The target is a halobacterial output domain-containing protein from Natrarchaeobaculum sulfurireducens.

Target sequence, possibly one domain of the protein: MTDETTHPESEPFWLPAGETSQPVTETLHVQFDSETDDLVVTIVEAVATVTDQETLEMEPLFDTIDGSALNELVQSAQDRNQPVEVSFSYQECRITASSSGAVLVEPPDD

Starting nanobody, numbered sequentially along the chain: DVQLVESGGGLVQPGGSLRLSCAASESILSLINVAWYRQGPGEQRELVAVISTRNMPIYADSVKGRFTISRDNAKNMVYLLMSNLRPEDTAVYYCNRNRNAPWGQGTQVTVSS

This is the structural model for those sequences.
Amino acid sequence: MTDETTHPESEPFWLPAGETSQPVTETLHVQFDSETDDLVVTIVEAVATVTDQETLEMEPLFDTIDGSALNELVQSAQDRNQPVEVSFSYQECRITASSSGAVLVEPPDD
Amino acid sequence: DVQLVESGGGLVQPGGSLRLSCAASESILSLINVAWYRQGPGEQRELVAVISTRNMPIYADSVKGRFTISRDNAKNMVYLLMSNLRPEDTAVYYCNRNRNAPWGQGTQVTVSS
Repeated sequence: MTDETTHPESEPFWLPAGETSQPVTETLHVQFDSETDDLVVTIVEAVATVTDQETLEMEPLFDTIDGSALNELVQSAQDRNQPVEVSFSYQECRITASSSGAVLVEPPDD
Repeated sequence: DVQLVESGGGLVQPGGSLRLSCAASESILSLINVAWYRQGPGEQRELVAVISTRNMPIYADSVKGRFTISRDNAKNMVYLLMSNLRPEDTAVYYCNRNRNAPWGQGTQVTVSS
């Protein structure tokens, strides 16, 4: 029984390897440019990257939050020069989207 | 196995800049995410930045706005441009594809005031 799943033995870059109990606590930052980047794509790709997952295997962001509504809120806040942050949990990460053009990804709690 | 080799470290004054390089054996680098880590004296190795296969850069909050990670697929290289360096950036820097792959020798960065 040597089922070598073809998936490489990769793990999230910032989370402790399975047996360690020491969490990675530093917030990760992704900057998006509203003129060239889609906020939903940015969030999904950032989480997929840091958790080493394929985006097609992840639950859609829509199951967690309405991405169109999120984008419209952030865009409106940018247009009005208003600082707005929206936080939610996605794929066991804490996500904050900001009208400053930042997406923050925080590791899951134990 | 992909072997990654770090270079470009050195001694620099606070406020200075350095560019680190991560070189891979042939042709695989464009197919993997690449991360830079660092380990300061008496500290745990910590993630600094990641660049995805689609060139999305992701930064630890402590280096955001000062460090830039980039990929040059034609040269099979990943770079970490460090600007406005501070003494707390002093560490051995490593590049790797994940935490569980074999670590290289690293490259020492020393920021002395």

Every structure and binding effect described here is computed, and none is measured.

The first step is M56K, in the binder's CDR2, and predicted affinity falls sharply. Met56 lies against the target's Val30, on a strand, and Thr42, Glu45 and Ala46, on a helix. Lysine keeps Val30 but leaves the helix as the binder shifts, forming a salt bridge with the target's Asp37 and a hydrogen bond to its Gln31 backbone. These polar gains apparently do not repay the lost packing.

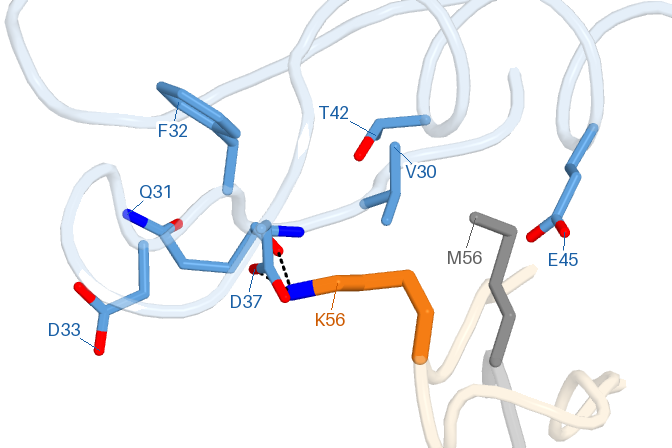
M56K, with the old side chain in gray, the new one in orange and target residues, including Val30, Asp37, Thr42 and Glu45, in blue. Only one of the repeated predictions is pictured each time, with dashes for its possible hydrogen bonds; the discussion ignores those that don't recur across predictions.

I58V, also in CDR2, is expected to hurt badly. Ile58 spans the target's strand (Leu28, Val30) and helix (Ala46, Thr49, Val50). Valine is one carbon shorter and, in a shifted pose, reaches only the strand. That carbon seems necessary to bridge the two.

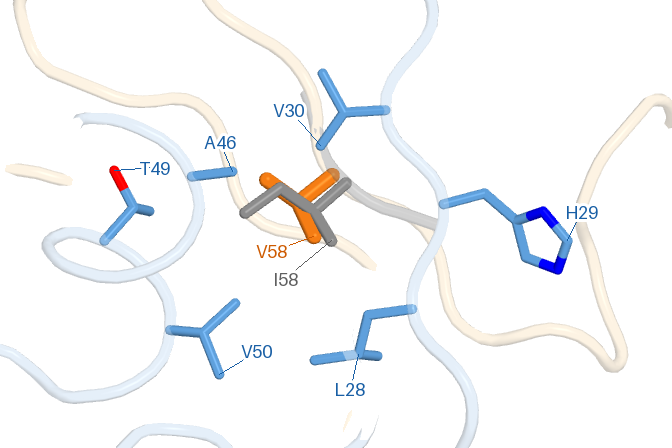
I58V among the target's Leu28, Val30, Ala46, Thr49 and Val50.

With M56R, predicted affinity falls clearly, though less than with lysine. Arginine likewise keeps the target's Val30 and trades the helix for a salt bridge with Asp37. The binder moves, and its Arg99 gains a hydrogen bond to the target's Gln22 backbone. Both results suggest that a positive charge draws residue 56 away from its useful packing.

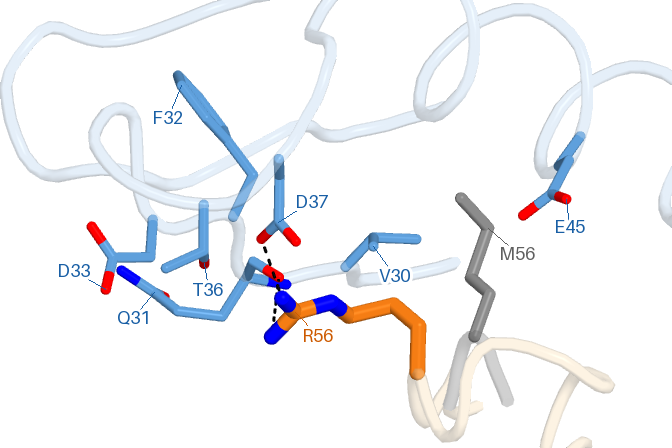
M56R near the target's Val30, Asp37 and Glu45.

Y59F, in CDR2, leaves predicted affinity about the same. Residue 59 hydrogen-bonds to the target's His29 backbone to backbone, and phenylalanine does this just as tyrosine does, so the hydroxyl looks dispensable. A shift brings the binder's Arg99 against the target's Ser21 and Gln22 without net benefit. The starting design remains the running best.

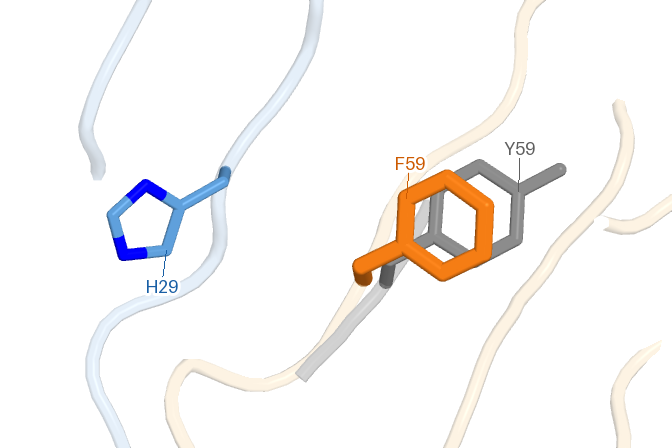
Y59F beside the target's His29.

The next step, M56F, is expected to hurt severely. Methionine fits against the target's Val30 and helix, whereas the phenylalanine variant yields no reliable binding pose, leaving no new contacts to read. A plausible inference is that a broad, rigid ring cannot fit where a flexible chain does.

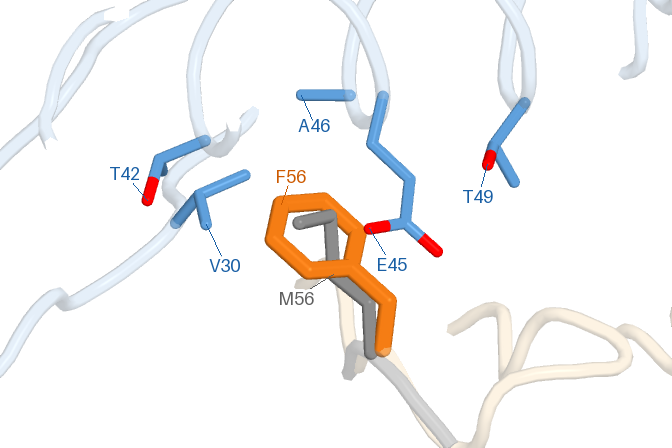
M56F laid onto the earlier design's pose, near the target's Val30, Thr42, Glu45 and Ala46.

S52A removes a hydroxyl from CDR2, and predicted affinity falls steeply. Ser52 only grazes the target's Glu45 and Thr49, yet with alanine the binder cannot be placed with confidence. Such light contact does not explain the loss, though the hydroxyl may support the loop's shape or offer a polar partner to Glu45.

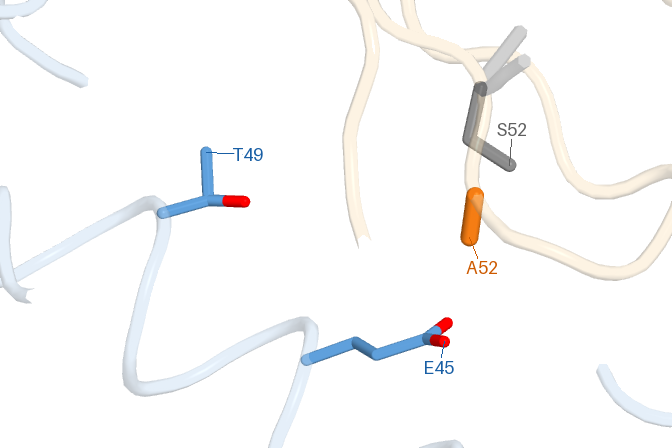
S52A near the target's Glu45 and Thr49.

N96T, in CDR3, makes no appreciable difference to predicted affinity. Neither asparagine nor threonine has lasting contact with the target, which fits a neutral exchange of small polar side chains.

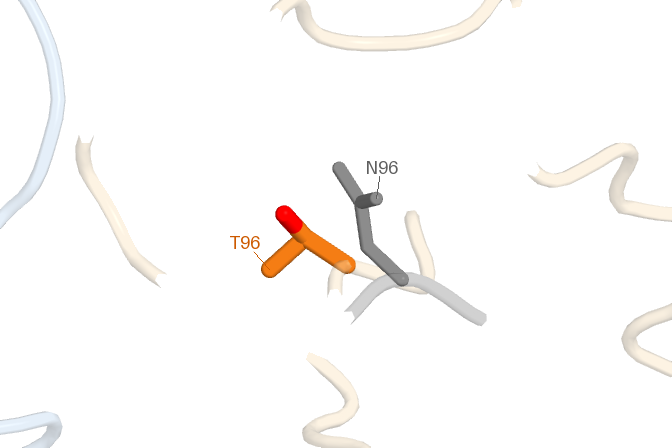
N96T, with no target residue close enough to be drawn.

With P57T, in CDR2, predicted affinity rises. Pro57 merely brushes the target's His29 and Val30, while Thr57 makes a backbone-to-backbone hydrogen bond with Gln31. Proline lacks an amide hydrogen and restricts the main chain, so replacing it probably lets CDR2 pair further along the target's strand. As the pose adjusts, the binder's Arg54 swaps packing against Glu45 for a salt bridge with Asp37, and its Met56 leaves Thr42. The binder's Tyr59 also meets Gln31, and its Arg99 hydrogen-bonds to the target's Val50 backbone. This variant becomes the running best.

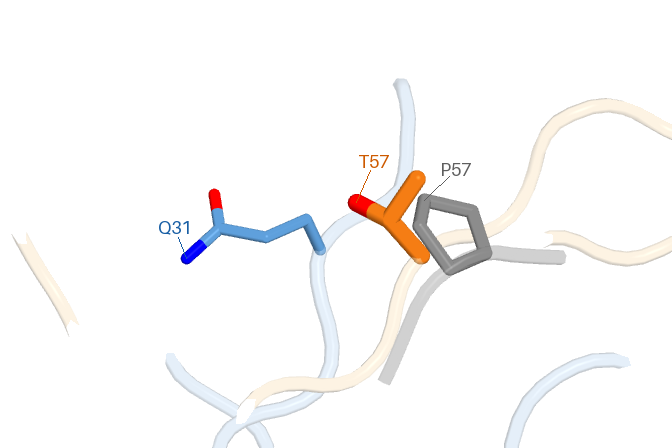
P57T beside the target's Gln31.

M56L, made with Thr57 in place, is expected to help. Leucine touches the same target residues as methionine does in the running best: Val30, Glu45 and Ala46. It is similar in size but less flexible, so it may fill the space more snugly or give up less freedom on binding. The pose shifts, returning the binder's Arg54 from Asp37 to Glu45, while its Tyr59 leaves Gln31 and its Asp61 loses a backbone hydrogen bond to Glu26. The contacts alone do not account for the gain. The running best now carries Leu56 and Thr57.

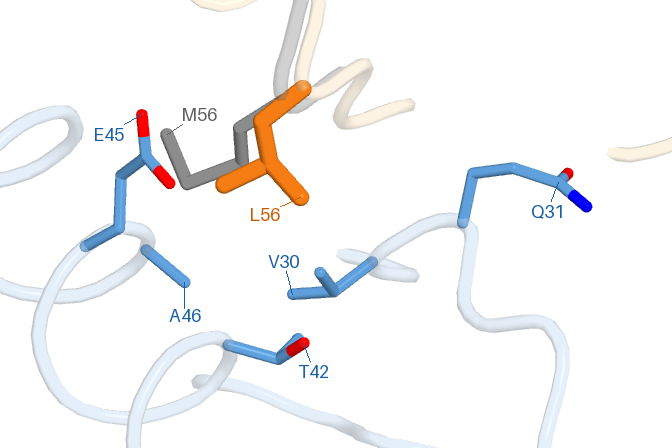
M56L, with the old binder laid onto the new pose, near the target's Val30, Glu45 and Ala46.

I58M brings a large fall in predicted affinity. Methionine keeps isoleucine's target partners, Leu28, Val30, Ala46 and Thr49, and adds Glu45, but the binder moves. Its Leu47 leaves the target's Leu28 for Val24, its Arg54 leaves Glu45 for Val41, and its Val50 loses Thr49, although Leu56 gains Thr42. Taken with valine, this suggests that position 58 needs isoleucine's particular length and shape to seat the surrounding residues.

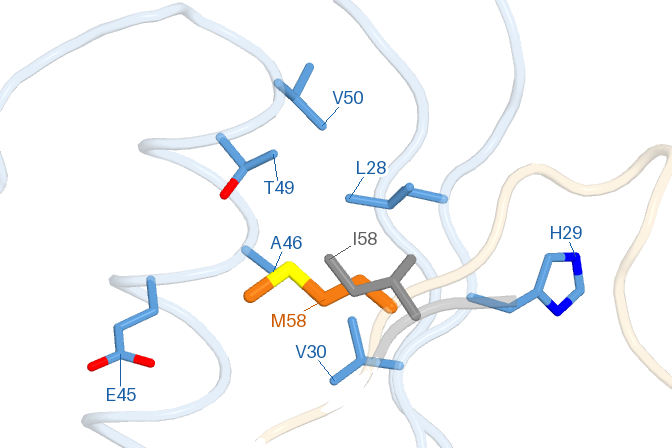
I58M among the target's Leu28, Val30, Glu45, Ala46 and Thr49.

T57P restores the original proline and is expected to hurt greatly. The backbone hydrogen bond to the target's Gln31 disappears, leaving only glancing contact with His29 and Val30. This reversal supports the view that the main chain at 57 matters, with either methionine or leucine next door.

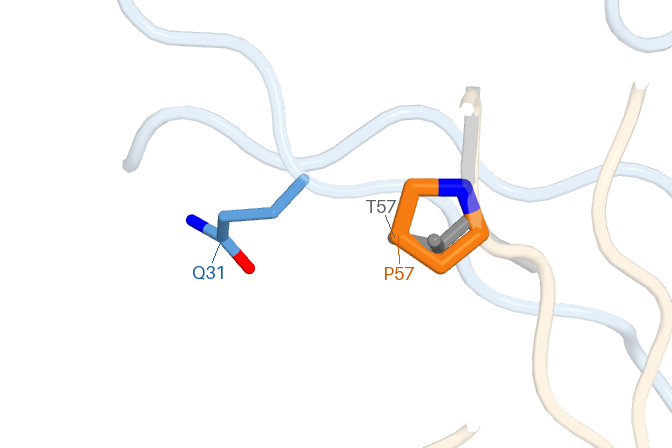
T57P beside the target's Gln31.

At N33H, in CDR1, predicted affinity falls a long way. Asn33 makes only faint contact with the target's Thr49, but the histidine variant has no dependable pose. The larger ring may crowd the helix or disturb the binder's own loops.

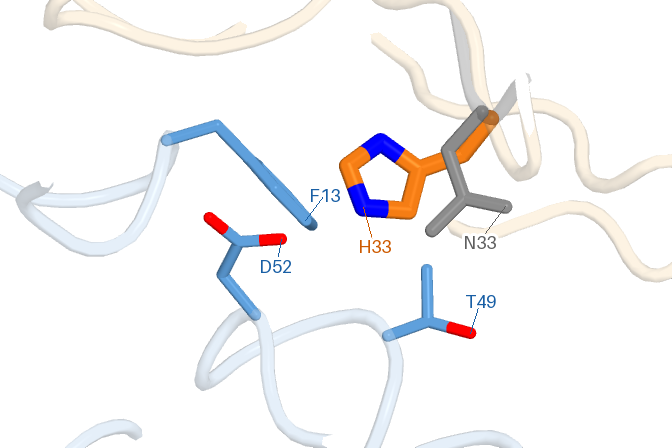
N33H laid onto the earlier design's pose, near the target's Phe13, Thr49 and Asp52.

N33M is also expected to hurt heavily. The light touch on the target's Thr49 again gives way to a complex that cannot be modelled confidently. Since a flexible chain fares like a ring, limited room or a need for asparagine's amide could be responsible, and the contacts cannot say which.

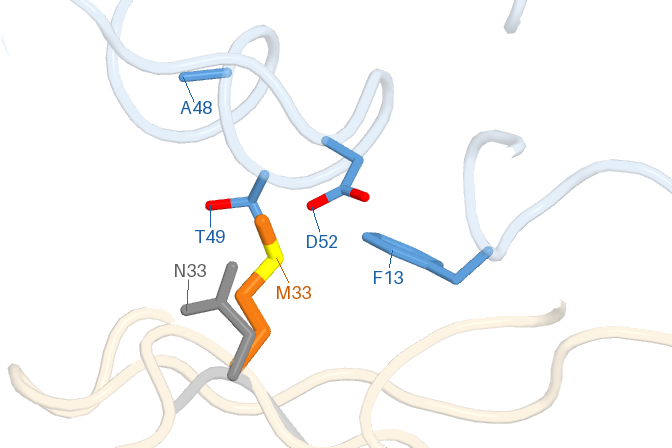
N33M laid onto the earlier design's pose, near the target's Phe13, Ala48, Thr49 and Asp52.

N100Y, in CDR3, leaves predicted affinity essentially unchanged. Neither side chain settles against the target. Elsewhere, the binder's Ala60 and Asp61 pick up contacts with the target's Glu26, and its Arg99 forms a salt bridge with the target's Asp110, to no evident advantage. The running best keeps Asn100.

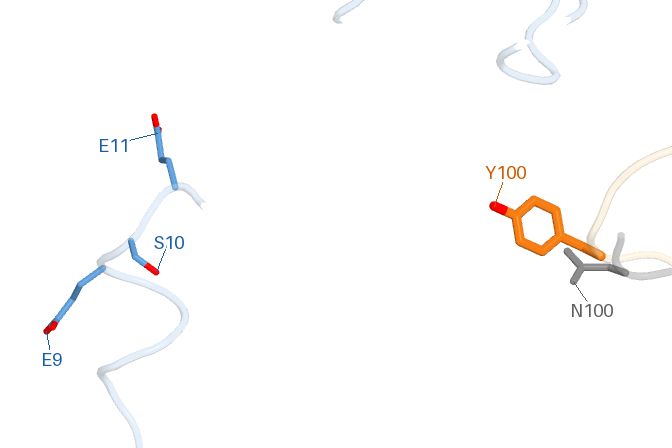
N100Y near the target's Glu9, Ser10 and Glu11.

Under N100G, predicted affinity again holds about level. The pose moves, but glycine, like asparagine, stays free of the target. Tolerance of both a large ring and no side chain suggests that position 100 contributes little.

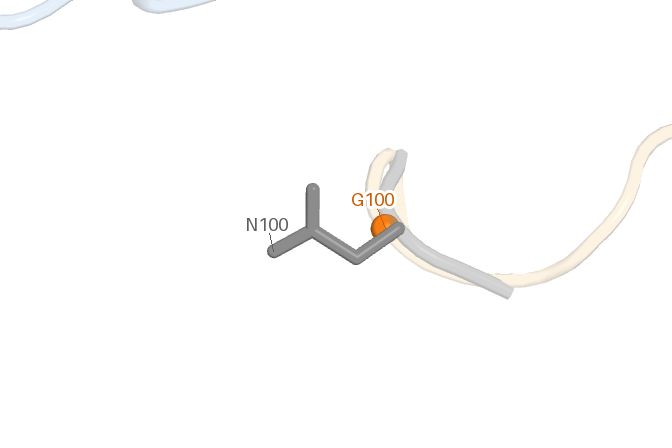
N100G, with the old binder laid onto the new pose and no target residue close enough to be drawn.

With L56V, predicted affinity falls far below that of the running best. Leucine rests firmly against the target's Val30, Glu45 and Ala46, whereas valine only skims Val30, Thr42 and Glu45. It is probably too short to fill the space. The shifted pose also puts the binder's Gln44 against the target's Gln22 and brings its Asp61 near the like-charged Glu26.

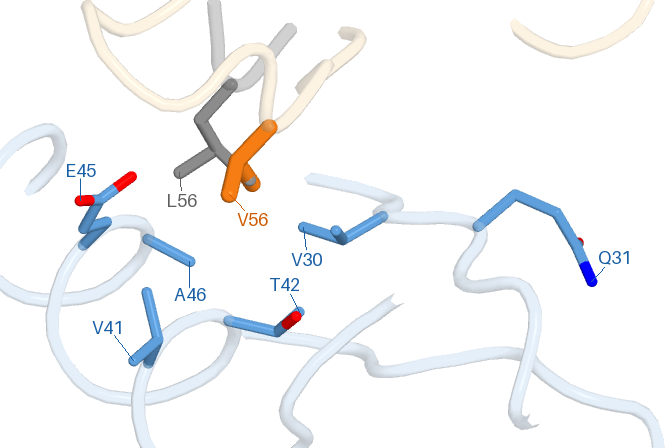
L56V near the target's Val30, Thr42, Glu45 and Ala46.

The best design overall carries P57T and M56L. Its predicted affinity is far above that of the starting nanobody, and its interface is modelled with confidence.

Final sequence: DVQLVESGGGLVQPGGSLRLSCAASESILSLINVAWYRQGPGEQRELVAVISTRNLTIYADSVKGRFTISRDNAKNMVYLLMSNLRPEDTAVYYCNRNRNAPWGQGTQVTVSS

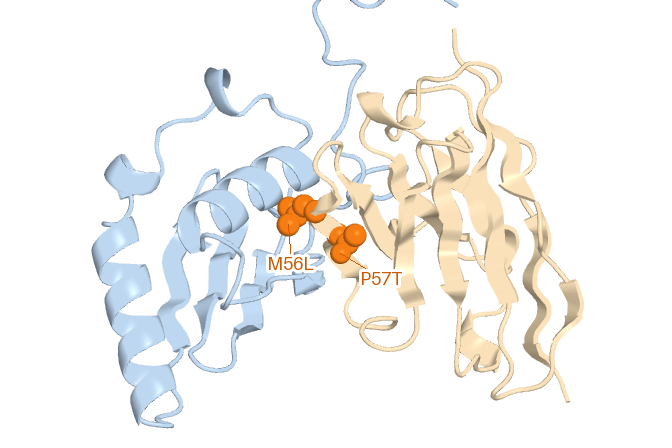
The whole final complex, with the target in pale blue, the binder in pale orange and the changed side chains, Leu56 and Thr57, as orange spheres.

The predictions favor a binder that pairs its backbone with the target's strand and fills the space between that strand and the helix with closely fitted nonpolar side chains. CDR2 carries most of this interface. Position 56 does best with leucine against the target's Val30, Glu45 and Ala46, with methionine next; valine, phenylalanine, lysine and arginine are all expected to hurt. Position 58 favors isoleucine, reaching from the target's Leu28 and Val30 to Ala46 and Thr49, over both valine and methionine.

The binder's backbone bonds run from residue 57 to the target's Gln31, from 59 to His29 and from 61 to Thr27. Position 57 favors threonine, probably for its main chain, and proline should be avoided there, while 59 accepts tyrosine or phenylalanine.

The predictions also favor keeping the binder's small polar Ser52, which hydrogen-bonds to the target's Glu45 in the final model, and Asn33, where both larger replacements are expected to hurt. The binder's Arg54 forms a salt bridge with Glu45, and its Leu47, Val50 and Lys64 rest against the target's Leu28, Thr49 and His29 respectively, though none of these is tested by mutation. The mutations tried at CDR3 positions 96 and 100 matter little. Overall, the predictions reward close fit and backbone pairing, and disfavor trading that fit for a salt bridge or extra reach.